# Tuning a minibinder against the thioesterase YbgC

The target is the acyl-CoA thioester hydrolase YbgC from Clostridia, and the binder is a 72-residue helical minibinder.

Target sequence: MYINETKVVVRYAETDKMGIVHHSNYYIYFEEARTEFIKKIGISYSQMEKDGIMFPLVESNCRYIQGAKYEDKLMIKTWIKELTPVKAEFNYSIIRENDQKEIAKGSTLHTFVDNNFKIINLKKKHTELFEKLQSLI

Starting binder: SLLADFNEALKGAGLSPSERKESEEAPQKQADIIINAKDGYLSDKEKDQVQEALQIMSELAGEVFWHFFIKQ

The site combines strand residues of the target, including Val58, Glu59, Lys87 and Thr111, with loops carrying Met54 to Leu57, Val86, and Asn116 to Ile119. The binder's second helix meets the strands, its third lies against Phe117 and Ile119, and its fourth reaches Met54, Pro56, Leu57 and Phe117.

All structures and binding effects described here are computed, not measured. Each trial makes substitutions in the best binder so far, called the template, and is compared with it.

## Trial 1: Leu42Asn + Phe69Leu

This pair ranks far lower, with no reliable binding pose. In the template, the binder's loop residue Leu42 packs against the target's Val86 and Ile119, while Phe69 in helix 4 shares a backbone hydrogen bond with the target's Leu57. Polar asparagine seems a poor match for those greasy partners, though either substitution could be responsible.

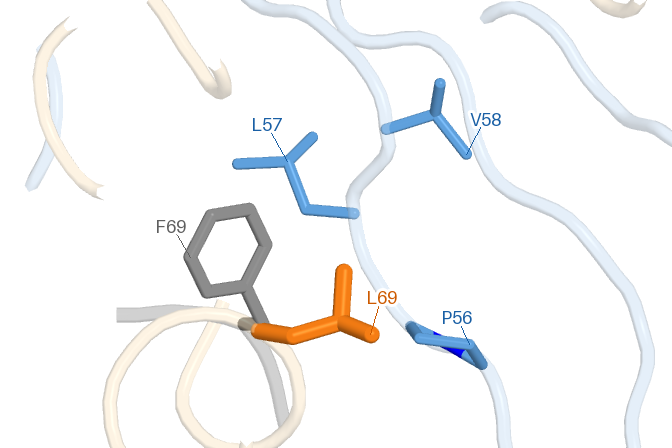
Phe69Leu beside the target's Pro56, Leu57 and Val58, with the old side chain gray, the new one orange and target residues blue. Throughout, dashed lines are the polar contacts of just the one model drawn; the description keeps to bonds found in a majority of the models.

## Trial 2: Gln51Asn + Gln72Arg

Predicted binding is weaker. Shortening Gln51 in helix 3 moves its hydrogen bond from the target's Asn116 backbone to that of Ile119, and it leaves Phe117. At the binder's tip, Arg72 keeps the Leu57 contact and adds a backbone hydrogen bond to the target's Arg34. Despite some new packing elsewhere, the binder's Ile34 and Ala37 lose their bonds to the target's Lys87, which may outweigh the gains.

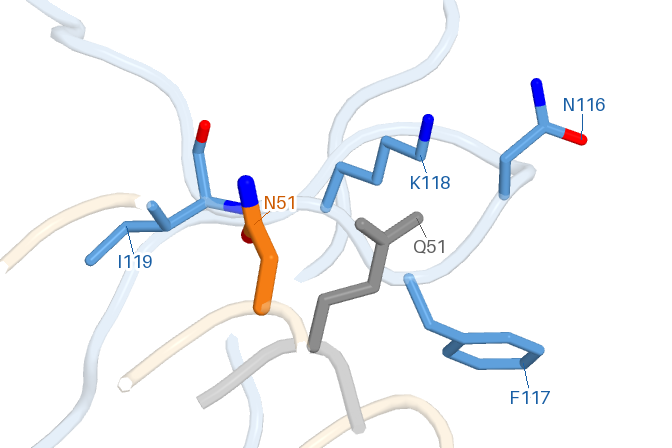
Gln51Asn with the target's Asn116, Phe117, Lys118 and Ile119.

## Trial 3: Ala31Ile + Phe69Asn

The variant ranks much lower and has no trustworthy pose. Ala31 in helix 2 only grazes the target's Val58, so a branched isoleucine may crowd that spot. Asparagine could in principle keep Phe69's backbone bond to the target's Leu57, but it gives up a large ring that may help hold helix 4 in place.

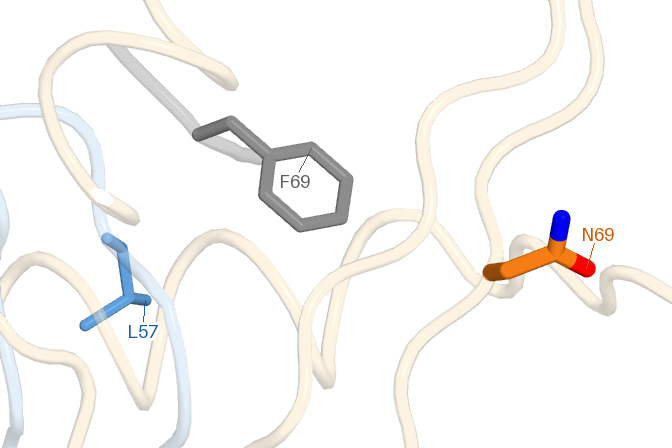
Phe69Asn near the target's Leu57, with the variant laid onto the template's pose.

## Trial 4: Gly40Ile + Gln55Arg

These substitutions are predicted to be very damaging, leaving the binder's placement uncertain. Its Gly40 sits in a loop skimming the target's Thr84, Pro85 and Val86, where isoleucine may lack room or backbone flexibility. Arginine also replaces a helix 3 glutamine that bonds to the target's Asn116 backbone and rests on Phe117.

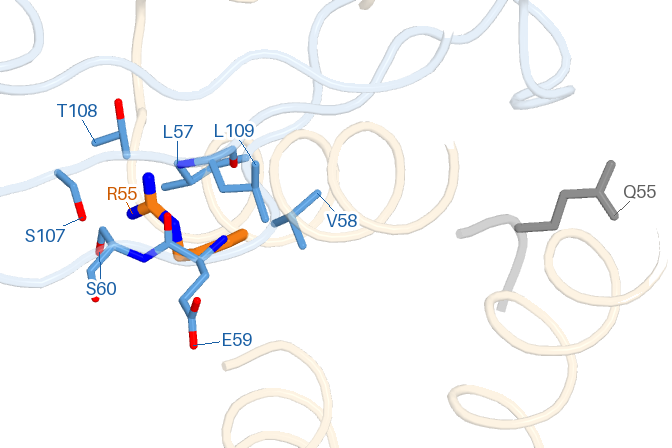
Gln55Arg, with the variant laid onto the template's pose and the target's Leu57 to Ser60 and Ser107 to Leu109 drawn.

## Trial 5: Gln30Tyr + Ile35Arg

Predicted binding is much stronger, and this design becomes the template. Gln30 in helix 2 hardly reaches the target's Leu57 and Val58. Tyrosine packs against both and against Thr111, and hydrogen-bonds to the backbone of Pro56 and Leu57. A ring tipped with a hydroxyl suits such a patch of greasy side chains and available backbone.

The binder's Arg35 keeps the backbone bond to Lys87 and adds a salt bridge to the target's Glu59, while its Gln55 loses hold of Asn116 and Phe117. This trial alone cannot divide the credit between the substitutions.

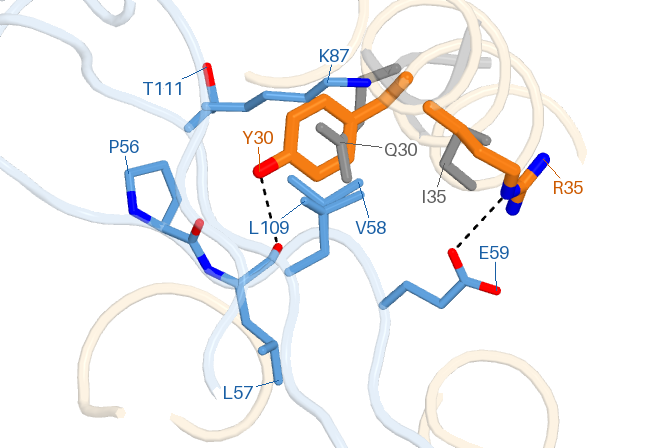
Gln30Tyr and Ile35Arg with the target's Pro56 to Glu59, Lys87 and Thr111.

## Trial 6: Tyr30Leu + Phe69Met

The design ranks far below the new template. Leucine retains only the contact with the target's Val58 and has no hydroxyl to offer the backbone. The binder's Met69 keeps its bond to Leu57 and gains packing on Leu57 and Val58, but in helix 3 Lys47 leaves the target's Ile119 and Gln51 leaves Asn116 and Phe117. Extra greasy contact apparently does not cover these losses.

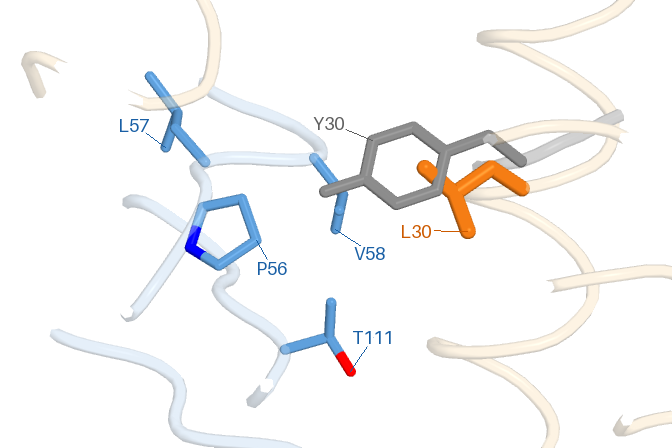
Tyr30Leu with the target's Pro56, Leu57, Val58 and Thr111.

## Trial 7: Tyr30Val + Phe69Met

Here predicted binding is much weaker. The binder's short Val30 touches only Val58, while Met69 bonds to and packs on Leu57. Its Arg35 gains a salt bridge to the target's Glu89, but Ala37 loses its bond to Lys87. As with leucine, the missing reach and hydroxyl of tyrosine are a plausible cause.

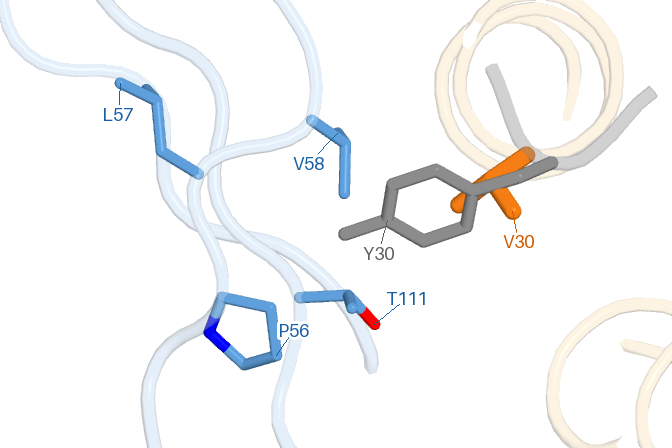
Tyr30Val with the target's Pro56, Leu57, Val58 and Thr111.

## Trial 8: Tyr30Arg + Phe69Met

This combination ranks far lower, and no dependable pose emerges. Arginine has length and can donate hydrogen bonds, but it brings a charge to the patch around the target's Leu57 and Val58. Each of these Tyr30 replacements comes with Phe69Met, so the methionine may share the blame.

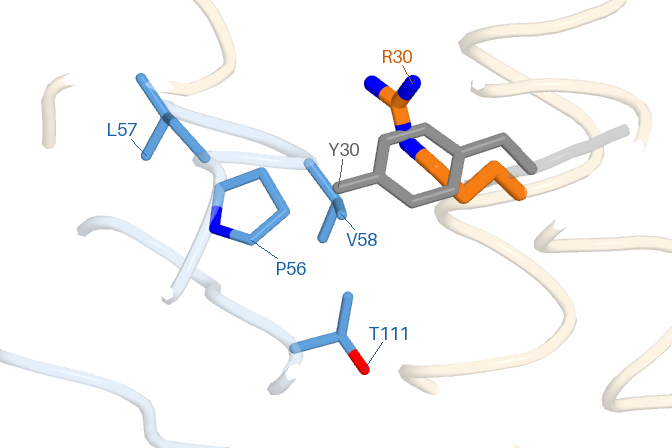
Tyr30Arg with the target's Pro56, Leu57, Val58 and Thr111.

## Trial 9: Leu2Val + Leu54Pro

The pair is predicted to be severely damaging, with no convincing pose. In the template, the binder's Leu2 in helix 1 packs on the target's Leu57 and Glu59, and its Leu54 packs on Phe117. Valine shortens the first side chain. Proline is the likelier culprit, since it cannot donate the backbone hydrogen bond needed within helix 3.

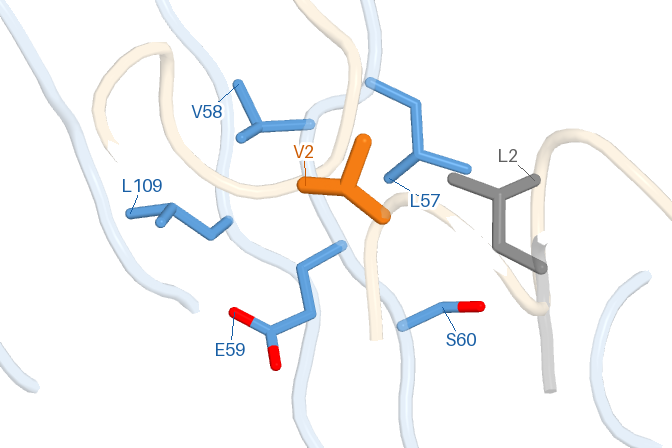
Leu2Val near the target's Leu57 to Ser60, with the variant laid onto the template's pose.

## Trial 10: Arg35Ile + Glu59Arg

This variant ranks higher and takes over as the template. Restoring the binder's Ile35 removes the salt bridge to the target's Glu59 but preserves the backbone bond to Lys87, so that bridge looks dispensable. The binder's own position 59, in helix 3, has no steady target contact as either glutamate or arginine. The contacts do not explain the gain, though altered overall charge or helix stability might.

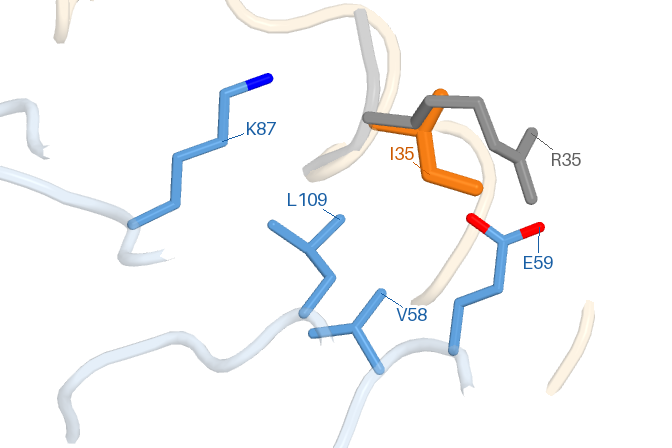
Arg35Ile with the target's Val58, Glu59, Lys87 and Leu109.

## Trial 11: Leu42Met + Gln55Asn

Predicted binding weakens sharply. The binder's Met42 keeps the target's Val86 but loses Ile119, suggesting that branched leucine bridges them better. Asn55 gives up what was only a faint touch on Asn116 and Phe117. Elsewhere in the binder, Lys47 also leaves Ile119, Gln51 switches backbone partners, and Tyr30 loses its bond to Pro56.

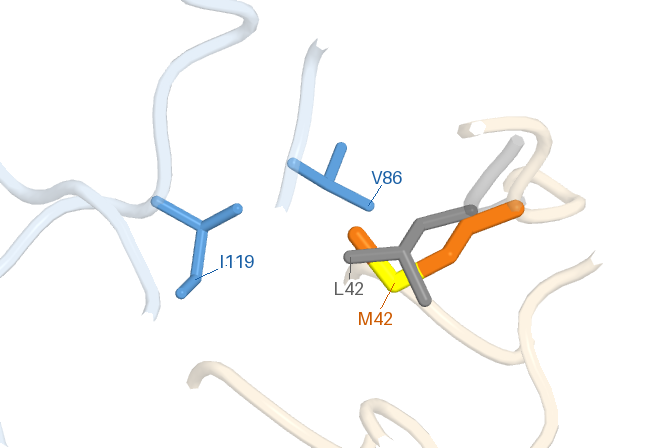
Leu42Met with the target's Val86 and Ile119.

## Trial 12: Ala37Leu + Phe69Tyr

The result ranks far lower. In the loop after helix 2, Leu37 packs on the target's Val86 but loses alanine's backbone bond to Lys87, and the binder's Lys47 slips off Ile119. Tyr69 preserves the bond to the target's Leu57. The loop change looks more disruptive, although the added hydroxyl is not tested alone.

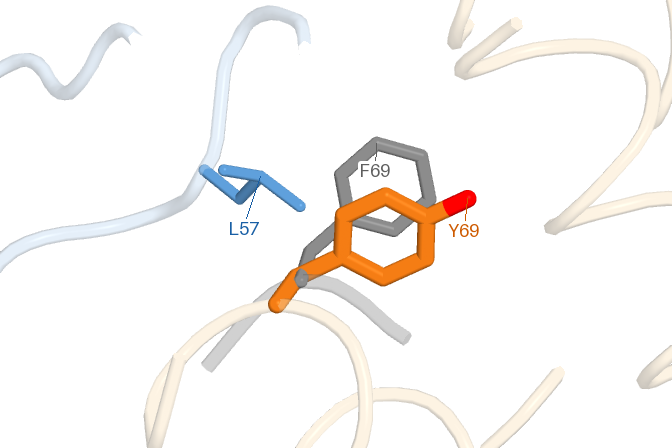
Phe69Tyr beside the target's Leu57.

## Trial 13: Gln55Arg + Gln72Ser

Much weaker binding is predicted. The binder's Arg55 now packs on Phe117, and its terminal Ser72 brushes the target's Arg34, Thr35 and Phe55 instead of Glu31. Its Leu2 shifts from Leu57 to Val58, and Ile70 gains contact with Met54. These modest rearrangements do not account for so large a drop.

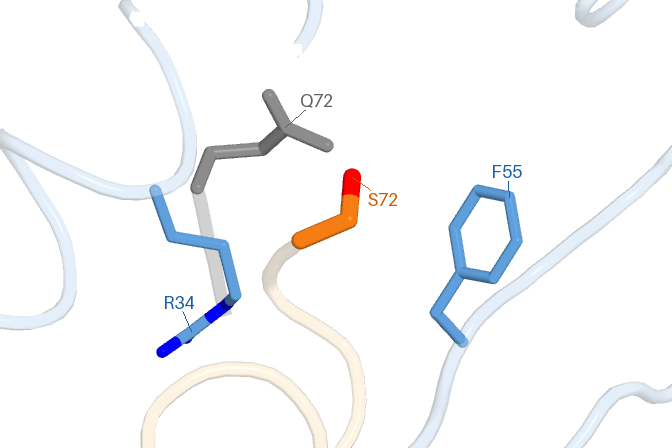
Gln72Ser near the target's Arg34 and Phe55, with the old binder laid onto the new pose.

## Trial 14: Phe65His + Phe68Leu

Replacing these helix 4 rings is predicted to be highly damaging. The binder's Phe65 packs on the target's Phe117 and its Phe68 lightly touches Leu57, whereas neither replacement keeps a steady contact. Histidine, smaller and more polar, probably makes a poorer partner for Phe117, and both substitutions may loosen the binder's own packing.

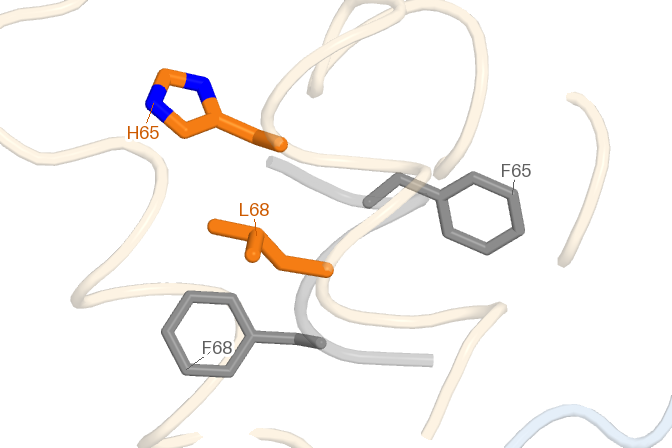
Phe65His and Phe68Leu, with the old binder laid onto the new pose and no target residue close enough to draw.

## Trial 15: Ala37Arg + Lys71Arg

The design ranks much lower, without a credible pose. The binder's Ala37 bonds through its backbone to the target's Lys87, and arginine would put bulk and a like charge beside that lysine. Lys71Arg conserves charge at a position that scarcely meets the target's Glu31, making it the less likely cause.

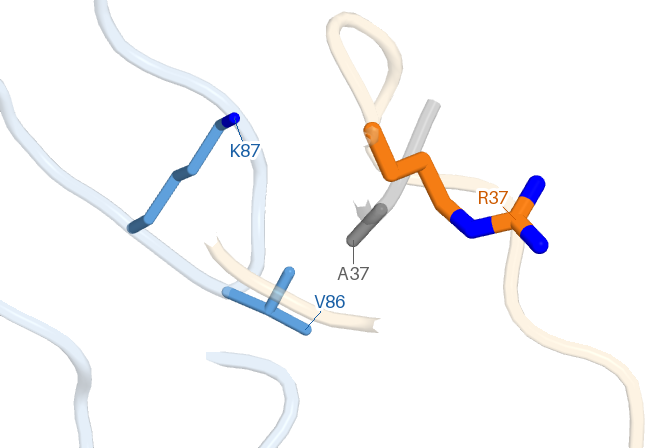
Ala37Arg with the target's Val86 and Lys87.

## Trial 16: Ala37Pro + Phe65Ile

Predicted binding falls steeply, and the pose is unresolved. Proline may distort the binder loop that bonds to the target's Lys87, while isoleucine removes a ring that rests on Phe117. Leucine, arginine and proline at position 37 all appear in much poorer designs, hinting that a small, ordinary residue fits best, though each has a companion substitution.

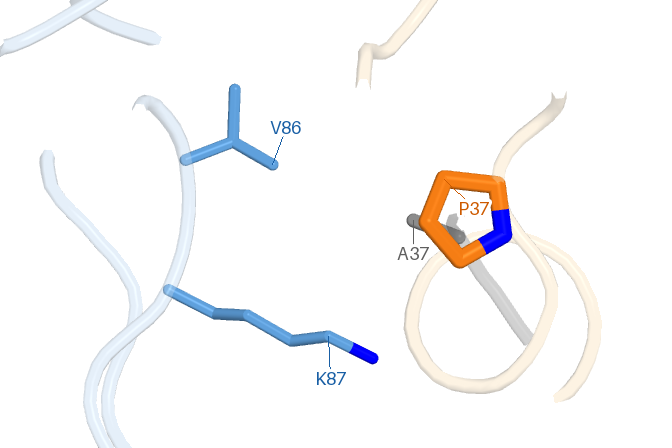
Ala37Pro near the target's Val86 and Lys87, with the variant laid onto the template's pose.

## Trial 17: Leu2Ser + Ser58Gln

This pair ranks lower. The binder's Ser2 trades packing on the target's Leu57 for a backbone hydrogen bond to Ser60, while Gln58 in helix 3 keeps the contact with Phe117. The binder's Phe69 gains packing on Leu57, but perhaps not enough to replace the leucine.

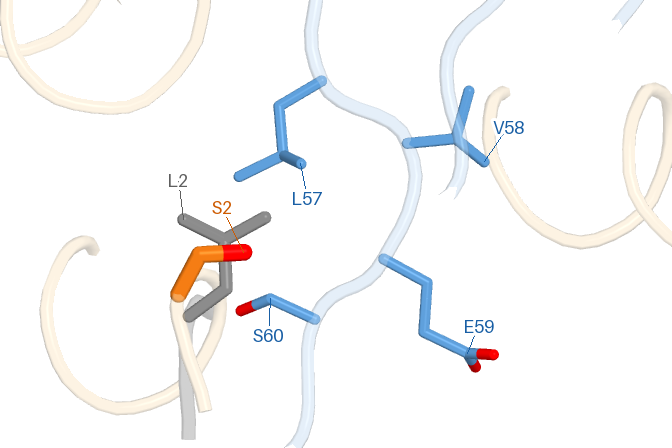
Leu2Ser with the target's Leu57, Val58, Glu59 and Ser60.

## The final design

The best design is the template from trial 10, which carries Gln30Tyr + Glu59Arg relative to the start. It ranks far higher than the starting binder, and its interface is predicted with confidence.

Final binder: SLLADFNEALKGAGLSPSERKESEEAPQKYADIIINAKDGYLSDKEKDQVQEALQIMSRLAGEVFWHFFIKQ

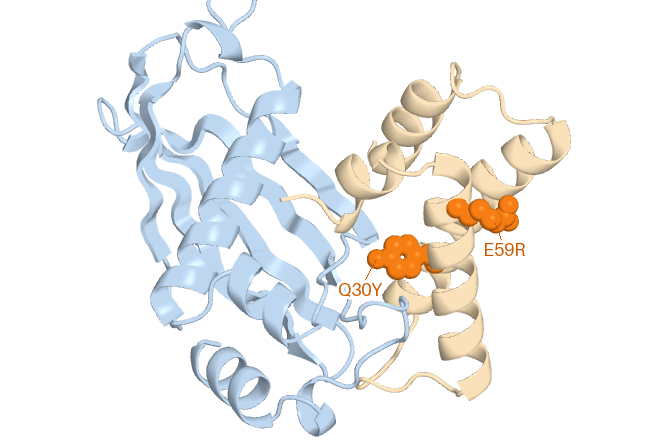
The final complex, with the target pale blue, the binder pale orange and side chains that differ from the start as orange spheres.

## What this target wants

The predictions favor a tyrosine at binder position 30, packing on the target's Leu57, Val58 and Thr111 while bonding to the neighboring backbone. They also favor keeping the backbone bonds from binder residues 34, 35 and 37 to Lys87, with a small alanine at 37, and from Phe69 to Leu57.

Hydrophobic binder side chains supply much of the rest: Leu2 on Leu57, Ile34 on Val58 and Thr111, Leu42 and Val50 on Ile119, Leu54 and Phe65 on Phe117, and Trp66 and Ile70 on Met54 and Pro56. Glutamine at 51 has the length to bond to the target's Asn116 backbone while lying on Phe117.

The modelled results argue against bulk at binder positions 37 and 40, proline at 37 or 54, polar replacements for the packing residues, and replacing the phenylalanines of helix 4. A salt bridge to the target's Glu59 appears unnecessary. Because every trial pairs substitutions, these preferences remain inferences about individual positions.